User: The site features a phenylalanine on a helix of the target, a winged helix-turn-helix transcriptional regulator from an unclassified Campylobacter. The binder is a nanobody, numbered sequentially rather than by an antibody scheme.

Target: MQINMNNVTCPLQIAANMINGKWKSIIIFQLSLGNSSLSKLQKDIIGISQKMLLEHLNQLRENGLVDKITYDGYPLKVEYFLTNRGKQMLKAIIIFQEIGIEVLKEKKLFNALNEKSLSYIRKSK

Starting nanobody: QVQLVESGGALVQPGGSLRLSCAASGFTISTAVLRWYRQAPGKEREWVAGMHAPVGYTSYEDSVKGRFTISRDDARNTVYLQMNSLKPEDTAVYYCNVFTEDDYWGQGTQVTVSS

Structure prediction before any mutation:
Amino acid sequence: MQINMNNVTCPLQIAANMINGKWKSIIIFQLSLGNSSLSKLQKDIIGISQKMLLEHLNQLRENGLVDKITYDGYPLKVEYFLTNRGKQMLKAIIIFQEIGIEVLKEKKLFNALNEKSLSYIRKSK
Amino acid sequence: QVQLVESGGALVQPGGSLRLSCAASGFTISTAVLRWYRQAPGKEREWVAGMHAPVGYTSYEDSVKGRFTISRDDARNTVYLQMNSLKPEDTAVYYCNVFTEDDYWGQGTQVTVSS
Repeated sequence: MQINMNNVTCPLQIAANMINGKWKSIIIFQLSLGNSSLSKLQKDIIGISQKMLLEHLNQLRENGLVDKITYDGYPLKVEYFLTNRGKQMLKAIIIFQEIGIEVLKEKKLFNALNEKSLSYIRKSK
Repeated sequence: QVQLVESGGALVQPGGSLRLSCAASGFTISTAVLRWYRQAPGKEREWVAGMHAPVGYTSYEDSVKGRFTISRDDARNTVYLQMNSLKPEDTAVYYCNVFTEDDYWGQGTQVTVSS
């Protein structure tokens, strides 16, 4: 049976589109380390604008991968976190990362991996 | 069946240090996302520290950054939390967590910081 790639009901394409692009998998990776505010996420993910981060968080929430909690009190505290579906997707993202690391090792770029592959998630000053 | 057992909690004076241990069985910690949480009486459980073990990246809650260090010993399949410069507000039950397909939690270890 041949899968029609123009059909939006393809399960593989649906799942792949949930994390497509540069930022969605990085956001999920960062949230796996702990719940985070919008400002902490933007600080921890180098190069993302606040507008782009909000857009991607909204898309991740629409797809059920991320949600947020608002805590009562002053100042108002909002944290983003991975849902159960987000945790399932994280398993796939970890496998992708392991494959990428293996490819970089084969090309003798592993030292650059520690600097460049984490550059989007390393803390700024 | 994943099991996590915390140990090392104690009563200490302000400014003191403790090292918490979390012995893991039923999985290999070097492939996991490892986290420490704490819960003070009457408060919600809060995240303290996390480690993406495959790449060694760590992250900390702001109030503990510079004082606490998450680490691991792959040979002993054990996660650690080194806690320095302890303050009364660090008083809590500390839990380790393995963040995989399911949330696995230990039963916790009590840390009390008082003079």

How should I read the results?

Reply: The structures and binding effects are all computed, and only experiments could confirm them. Each round mutates the parent, meaning the best design so far, and is compared with it.

User: Round one changes V to P at position 55 and Y to W at position 57 in CDR2, plus F to L at position 99 in CDR3. What happens?

Reply: Predicted binding is weaker. In the parent, V55 touches target Q97, Y57 lies against target F29, L33, I121 and R122, and F99 meets target S32, L82, K87 and L90. The mutant cannot be placed reliably, and no single mutation can be blamed.

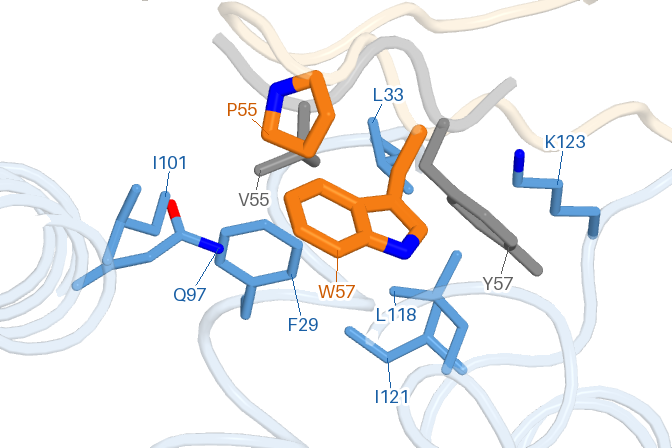
Y to W at position 57 and V to P at position 55 near target F29, L33, Q97 and I121, with old side chains gray, new ones orange and target residues blue. In every panel, a dashed line is a polar contact in that particular model; some don't hold up in repeat predictions, and the text doesn't count them.

User: What about T to D at position 100, in CDR3?

Reply: Predicted binding is about the same, so the parent stays. T100 only grazes target K87 and D100 only grazes target K91, with no salt bridge from the added charge.

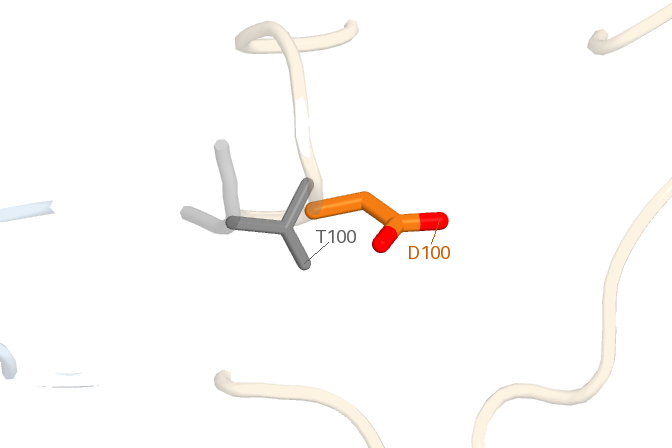
T to D at position 100, with no target residue close enough to be drawn.

User: And F to M at position 99?

Reply: This is predicted to stabilize the complex, and it becomes the parent. Methionine keeps the ring's contacts with target S32, L82, K87 and L90. Elsewhere, binder W47 reaches target N35 and binder Y57 gains a hydrogen bond to target Q30. The flexible side chain may let this pose settle more closely.

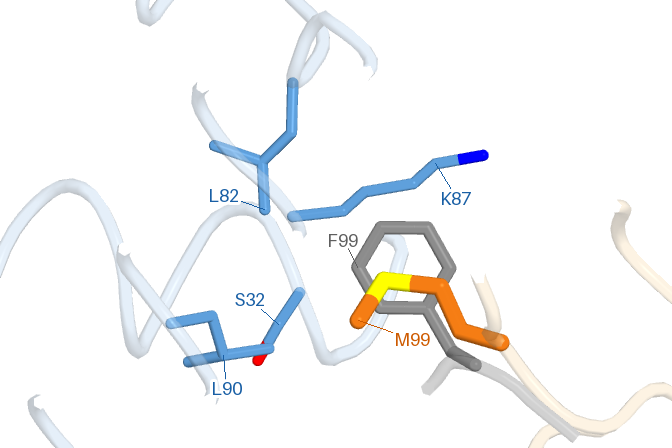
F to M at position 99, with target S32, L82, K87 and L90.

User: How does H to N at position 52, in CDR2, fare?

Reply: Predicted binding is weaker, so H52 stays. Its ring rests against target F29 and L33 and hydrogen bonds to target S32 and the F29 backbone. With asparagine no dependable pose emerges, perhaps because the smaller amide cannot replace the ring among these neighbors.

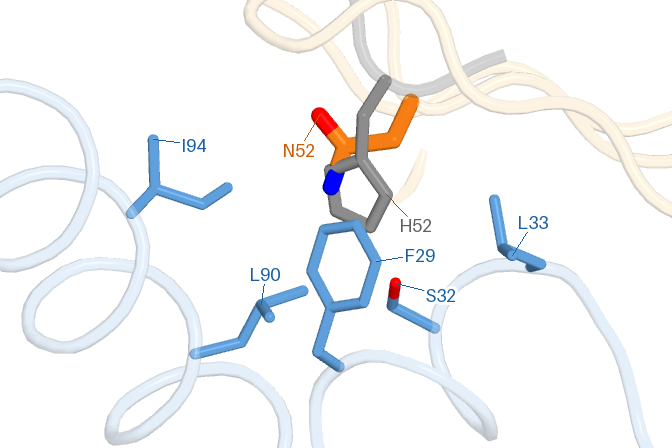
H to N at position 52, with target F29, S32, L33, L90 and I94.

User: Next is V to L at position 55.

Reply: The mutation is predicted to destabilize the complex and is dropped. Valine touches target F29, Q97 and I101, whereas leucine misses I101. Binder R35 and H52 also lose their hydrogen bonds to target S32, suggesting that the longer side chain nudges the nanobody out of place.

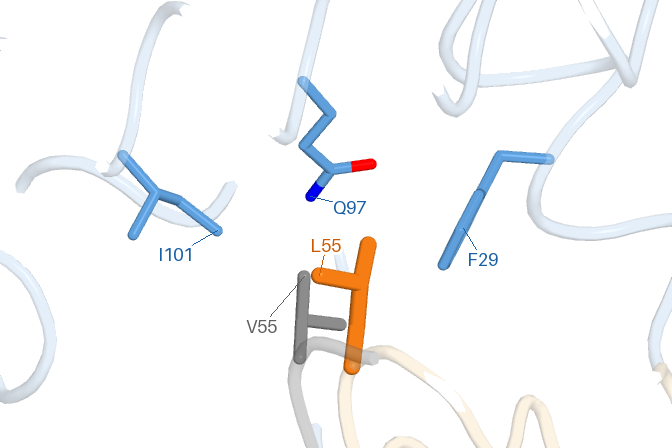
V to L at position 55, with target F29, Q97 and I101.

User: What does P to R at position 54, also in CDR2, do?

Reply: Predicted binding is stronger, and R54 joins M99 in the parent. Proline hardly reaches target E98, but the long, positive arginine lies against it and forms a salt bridge. That pairing probably outweighs the contact binder V55 loses with target Q97.

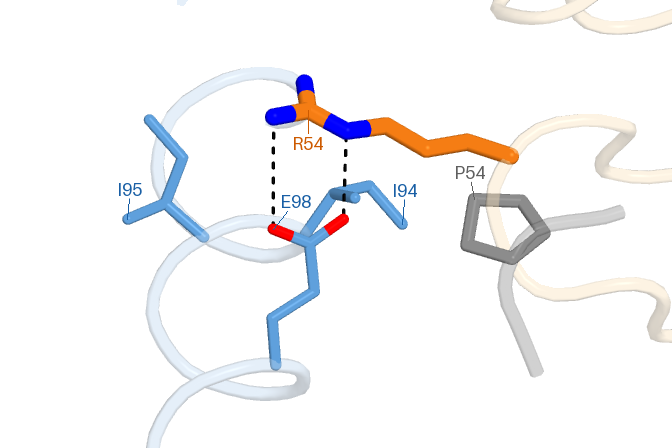
P to R at position 54, with target I94, I95 and E98.

User: Now take R to G at position 54, M to H at position 99 and T to D at position 100.

Reply: Predicted binding is much weaker, and the parent stands. There, R54 pairs with target E98, M99 touches target S32, L82 and K87, and the T100 backbone hydrogen bonds to target K87. The mutant has no credible placement. Removing a salt bridge and making position 99 polar could both hurt, but their effects are not separated.

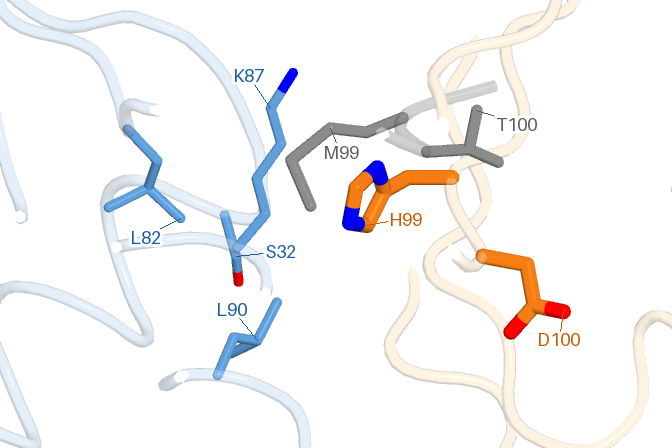
M to H at position 99 and T to D at position 100, with target S32, L82, K87 and L90.

User: What about Y to R at position 57?

Reply: Predicted binding is essentially unchanged, so the parent keeps tyrosine. Its ring spans target F29, L33, S119, I121 and R122. Arginine retains only F29 of these but hydrogen bonds to target Q30 and the D44 backbone, apparently an even trade of packing for polar contacts.

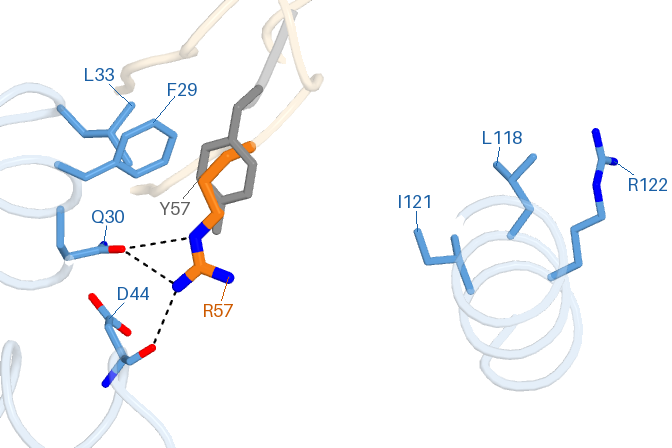
Y to R at position 57, with target F29, Q30, L33, D44 and I121.

User: And S to T at position 59, in CDR2?

Reply: There is no clear change in predicted binding, and serine stays. It only brushes target L33 and D44, while threonine sits against L33 and hydrogen bonds to D44. These closer contacts bring no evident gain.

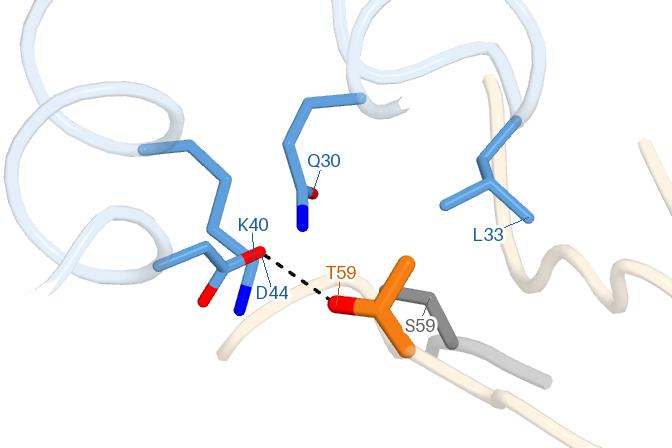
S to T at position 59, with target Q30, L33, K40 and D44.

User: How about E to P at position 101, in CDR3?

Reply: Proline is predicted to destabilize the complex and is not kept. It still touches target K91 but cannot make glutamate's salt bridge to it, a likely cost. Binder D62 also loses its salt bridge with target K40.

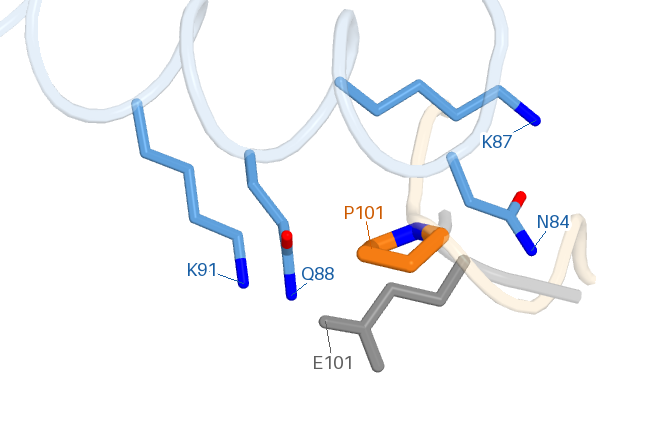
E to P at position 101, with target N84, K87, Q88 and K91.

User: Suppose we combine Y to R at position 57, S to T at position 59 and E to P at position 101.

Reply: Predicted binding is weaker, leaving the parent in place. R57 keeps only target I121 from tyrosine's broad patch, while T59 gains hydrogen bonds to target K40 and D44. The salt bridge to target K91 disappears again. Proline is the likeliest cause, since only it hurts when tried alone.

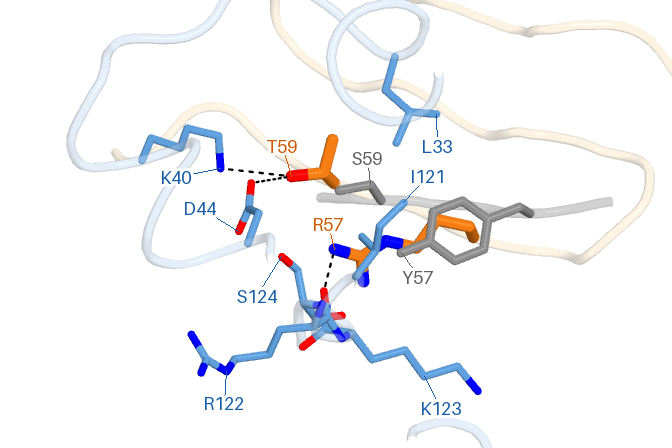
Y to R at position 57 and S to T at position 59, with target L33, K40, D44 and I121.

User: What happens with V to H at position 33, in CDR1?

Reply: Predicted binding is far weaker, so valine stays. It nestles against target S32, and with histidine the complex has no trustworthy pose. A larger, polar ring probably does not fit there.

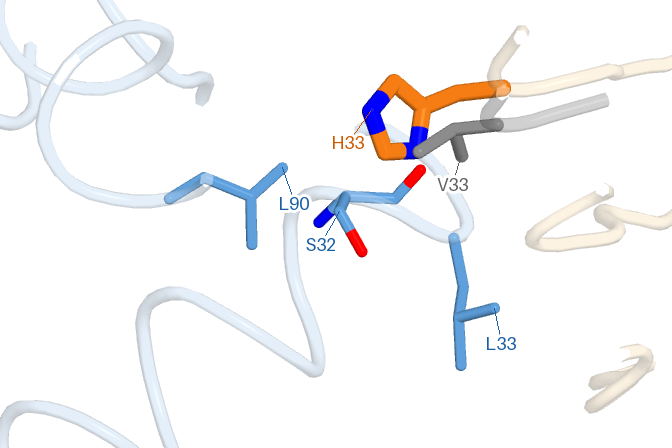
V to H at position 33, with target S32, L33 and L90.

User: Next come H to N at position 52, Y to R at position 57 and S to T at position 59.

Reply: Predicted binding holds about level, and the parent is retained. The pose shifts: N52 keeps target F29 but gives up histidine's other contacts for a hydrogen bond to target Q97. R57 moves toward target I121, R122 and K123, and T59 hydrogen bonds to target K40 and D44. Asparagine's effect thus seems to depend on its neighbors.

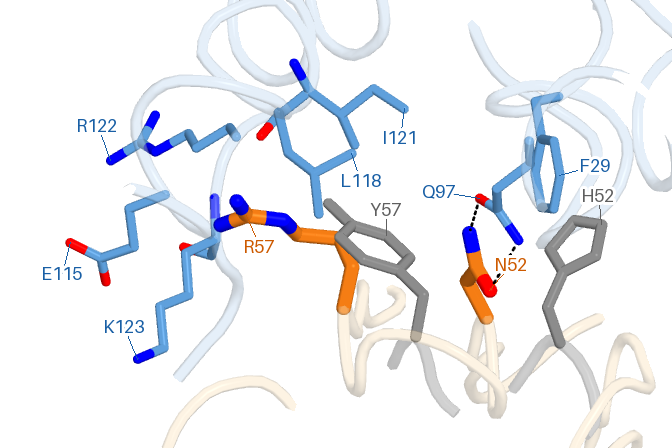
Y to R at position 57 and H to N at position 52, with target F29, Q97, I121, R122 and K123.

User: And R to G at position 35, in CDR1?

Reply: This is predicted to destabilize the complex severely and is discarded. Arginine hydrogen bonds to the backbone of target S32 and leans on target L33. Glycine has no side chain for either job, and no convincing pose remains, suggesting that R35 is an anchor.

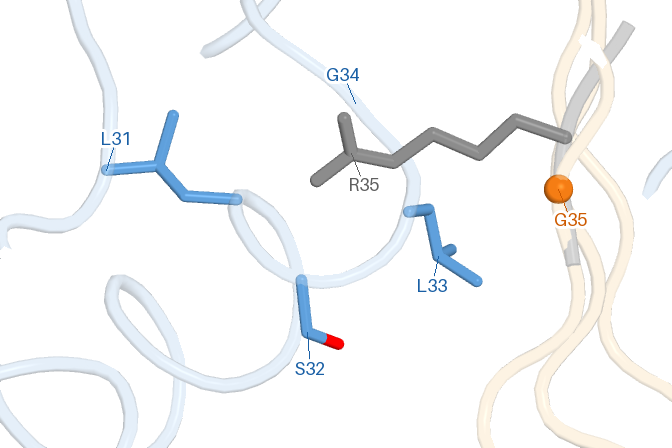
R to G at position 35, with target L31, S32, L33 and G34.

User: What about V to I at position 33?

Reply: Predicted binding is weaker, so the parent is unchanged. Isoleucine keeps target S32 and adds target L90, but binder H52 loses L90, and the salt bridges to target K40 and K91 vanish. Together with the histidine result, this suggests there is little spare room.

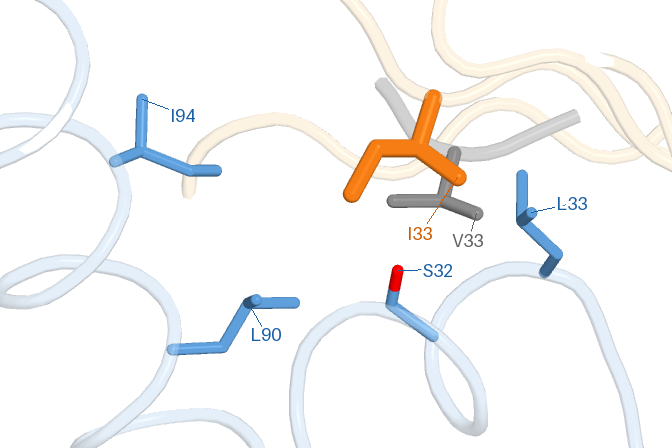
V to I at position 33, with target S32, L33, L90 and I94.

User: How do H to N at position 52, Y to R at position 57 and M to F at position 99 fare together?

Reply: They are predicted to stabilize the complex, giving a new parent. In a shifted pose, N52 keeps target F29 and hydrogen bonds to target Q97 instead of S32. R57 trades most of tyrosine's packing for hydrogen bonds to target Q30 and the D44 backbone. F99 leaves methionine's contacts with target S32 and L82 to lie along target K87, L90, K91 and I94. The ring may suit this pose better than the earlier one, but the credit belongs to the combination.

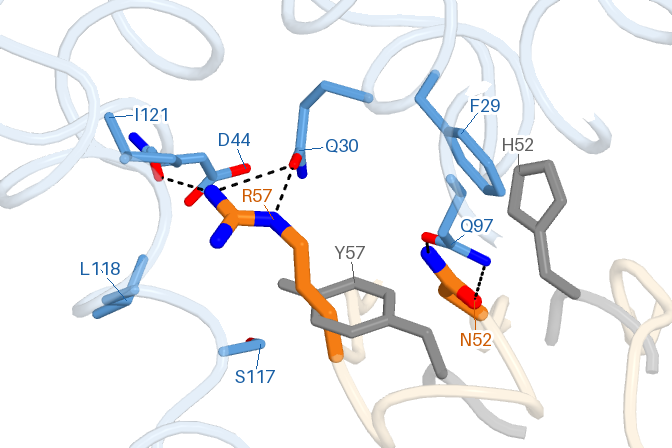
Y to R at position 57 and H to N at position 52, with target F29, Q30, D44, Q97 and I121.

User: Which design is best overall?

Reply: That one, which carries N52, R54 and R57, with the original F99 restored. Its predicted binding is much stronger than the starting nanobody's, though the modelled interface is only moderately certain.

Final nanobody: QVQLVESGGALVQPGGSLRLSCAASGFTISTAVLRWYRQAPGKEREWVAGMNARVGRTSYEDSVKGRFTISRDDARNTVYLQMNSLKPEDTAVYYCNVFTEDDYWGQGTQVTVSS

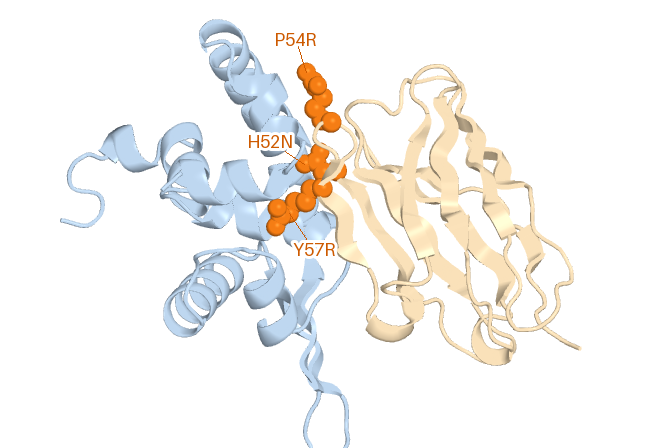
The final complex, with the target pale blue, the binder pale orange and side chains that differ from the start as orange spheres.

User: So what does this target want from a binder?

Reply: The predictions favor close coverage of target F29, S32 and L33, using a small valine at binder position 33, arginine at 35 and the framework's W47, which is never varied. Position 99 suits a large hydrophobic side chain near target K87 and L90, methionine or phenylalanine depending on the pose.

They also favor complementary charges: binder R54 against target E98, and binder E101 and D103 near target K91 and K87. In the final pose, E101 bonds through its backbone, while the untested D103 makes a salt bridge. Binder N52 and R57 supply hydrogen bonds to target Q97, Q30 and D44, but help only in combination. Position 59 accepts serine or threonine.

The predictions argue against extra bulk at binder positions 33 and 55, glycine at 35, proline at 101, and asparagine at 52 without accompanying mutations.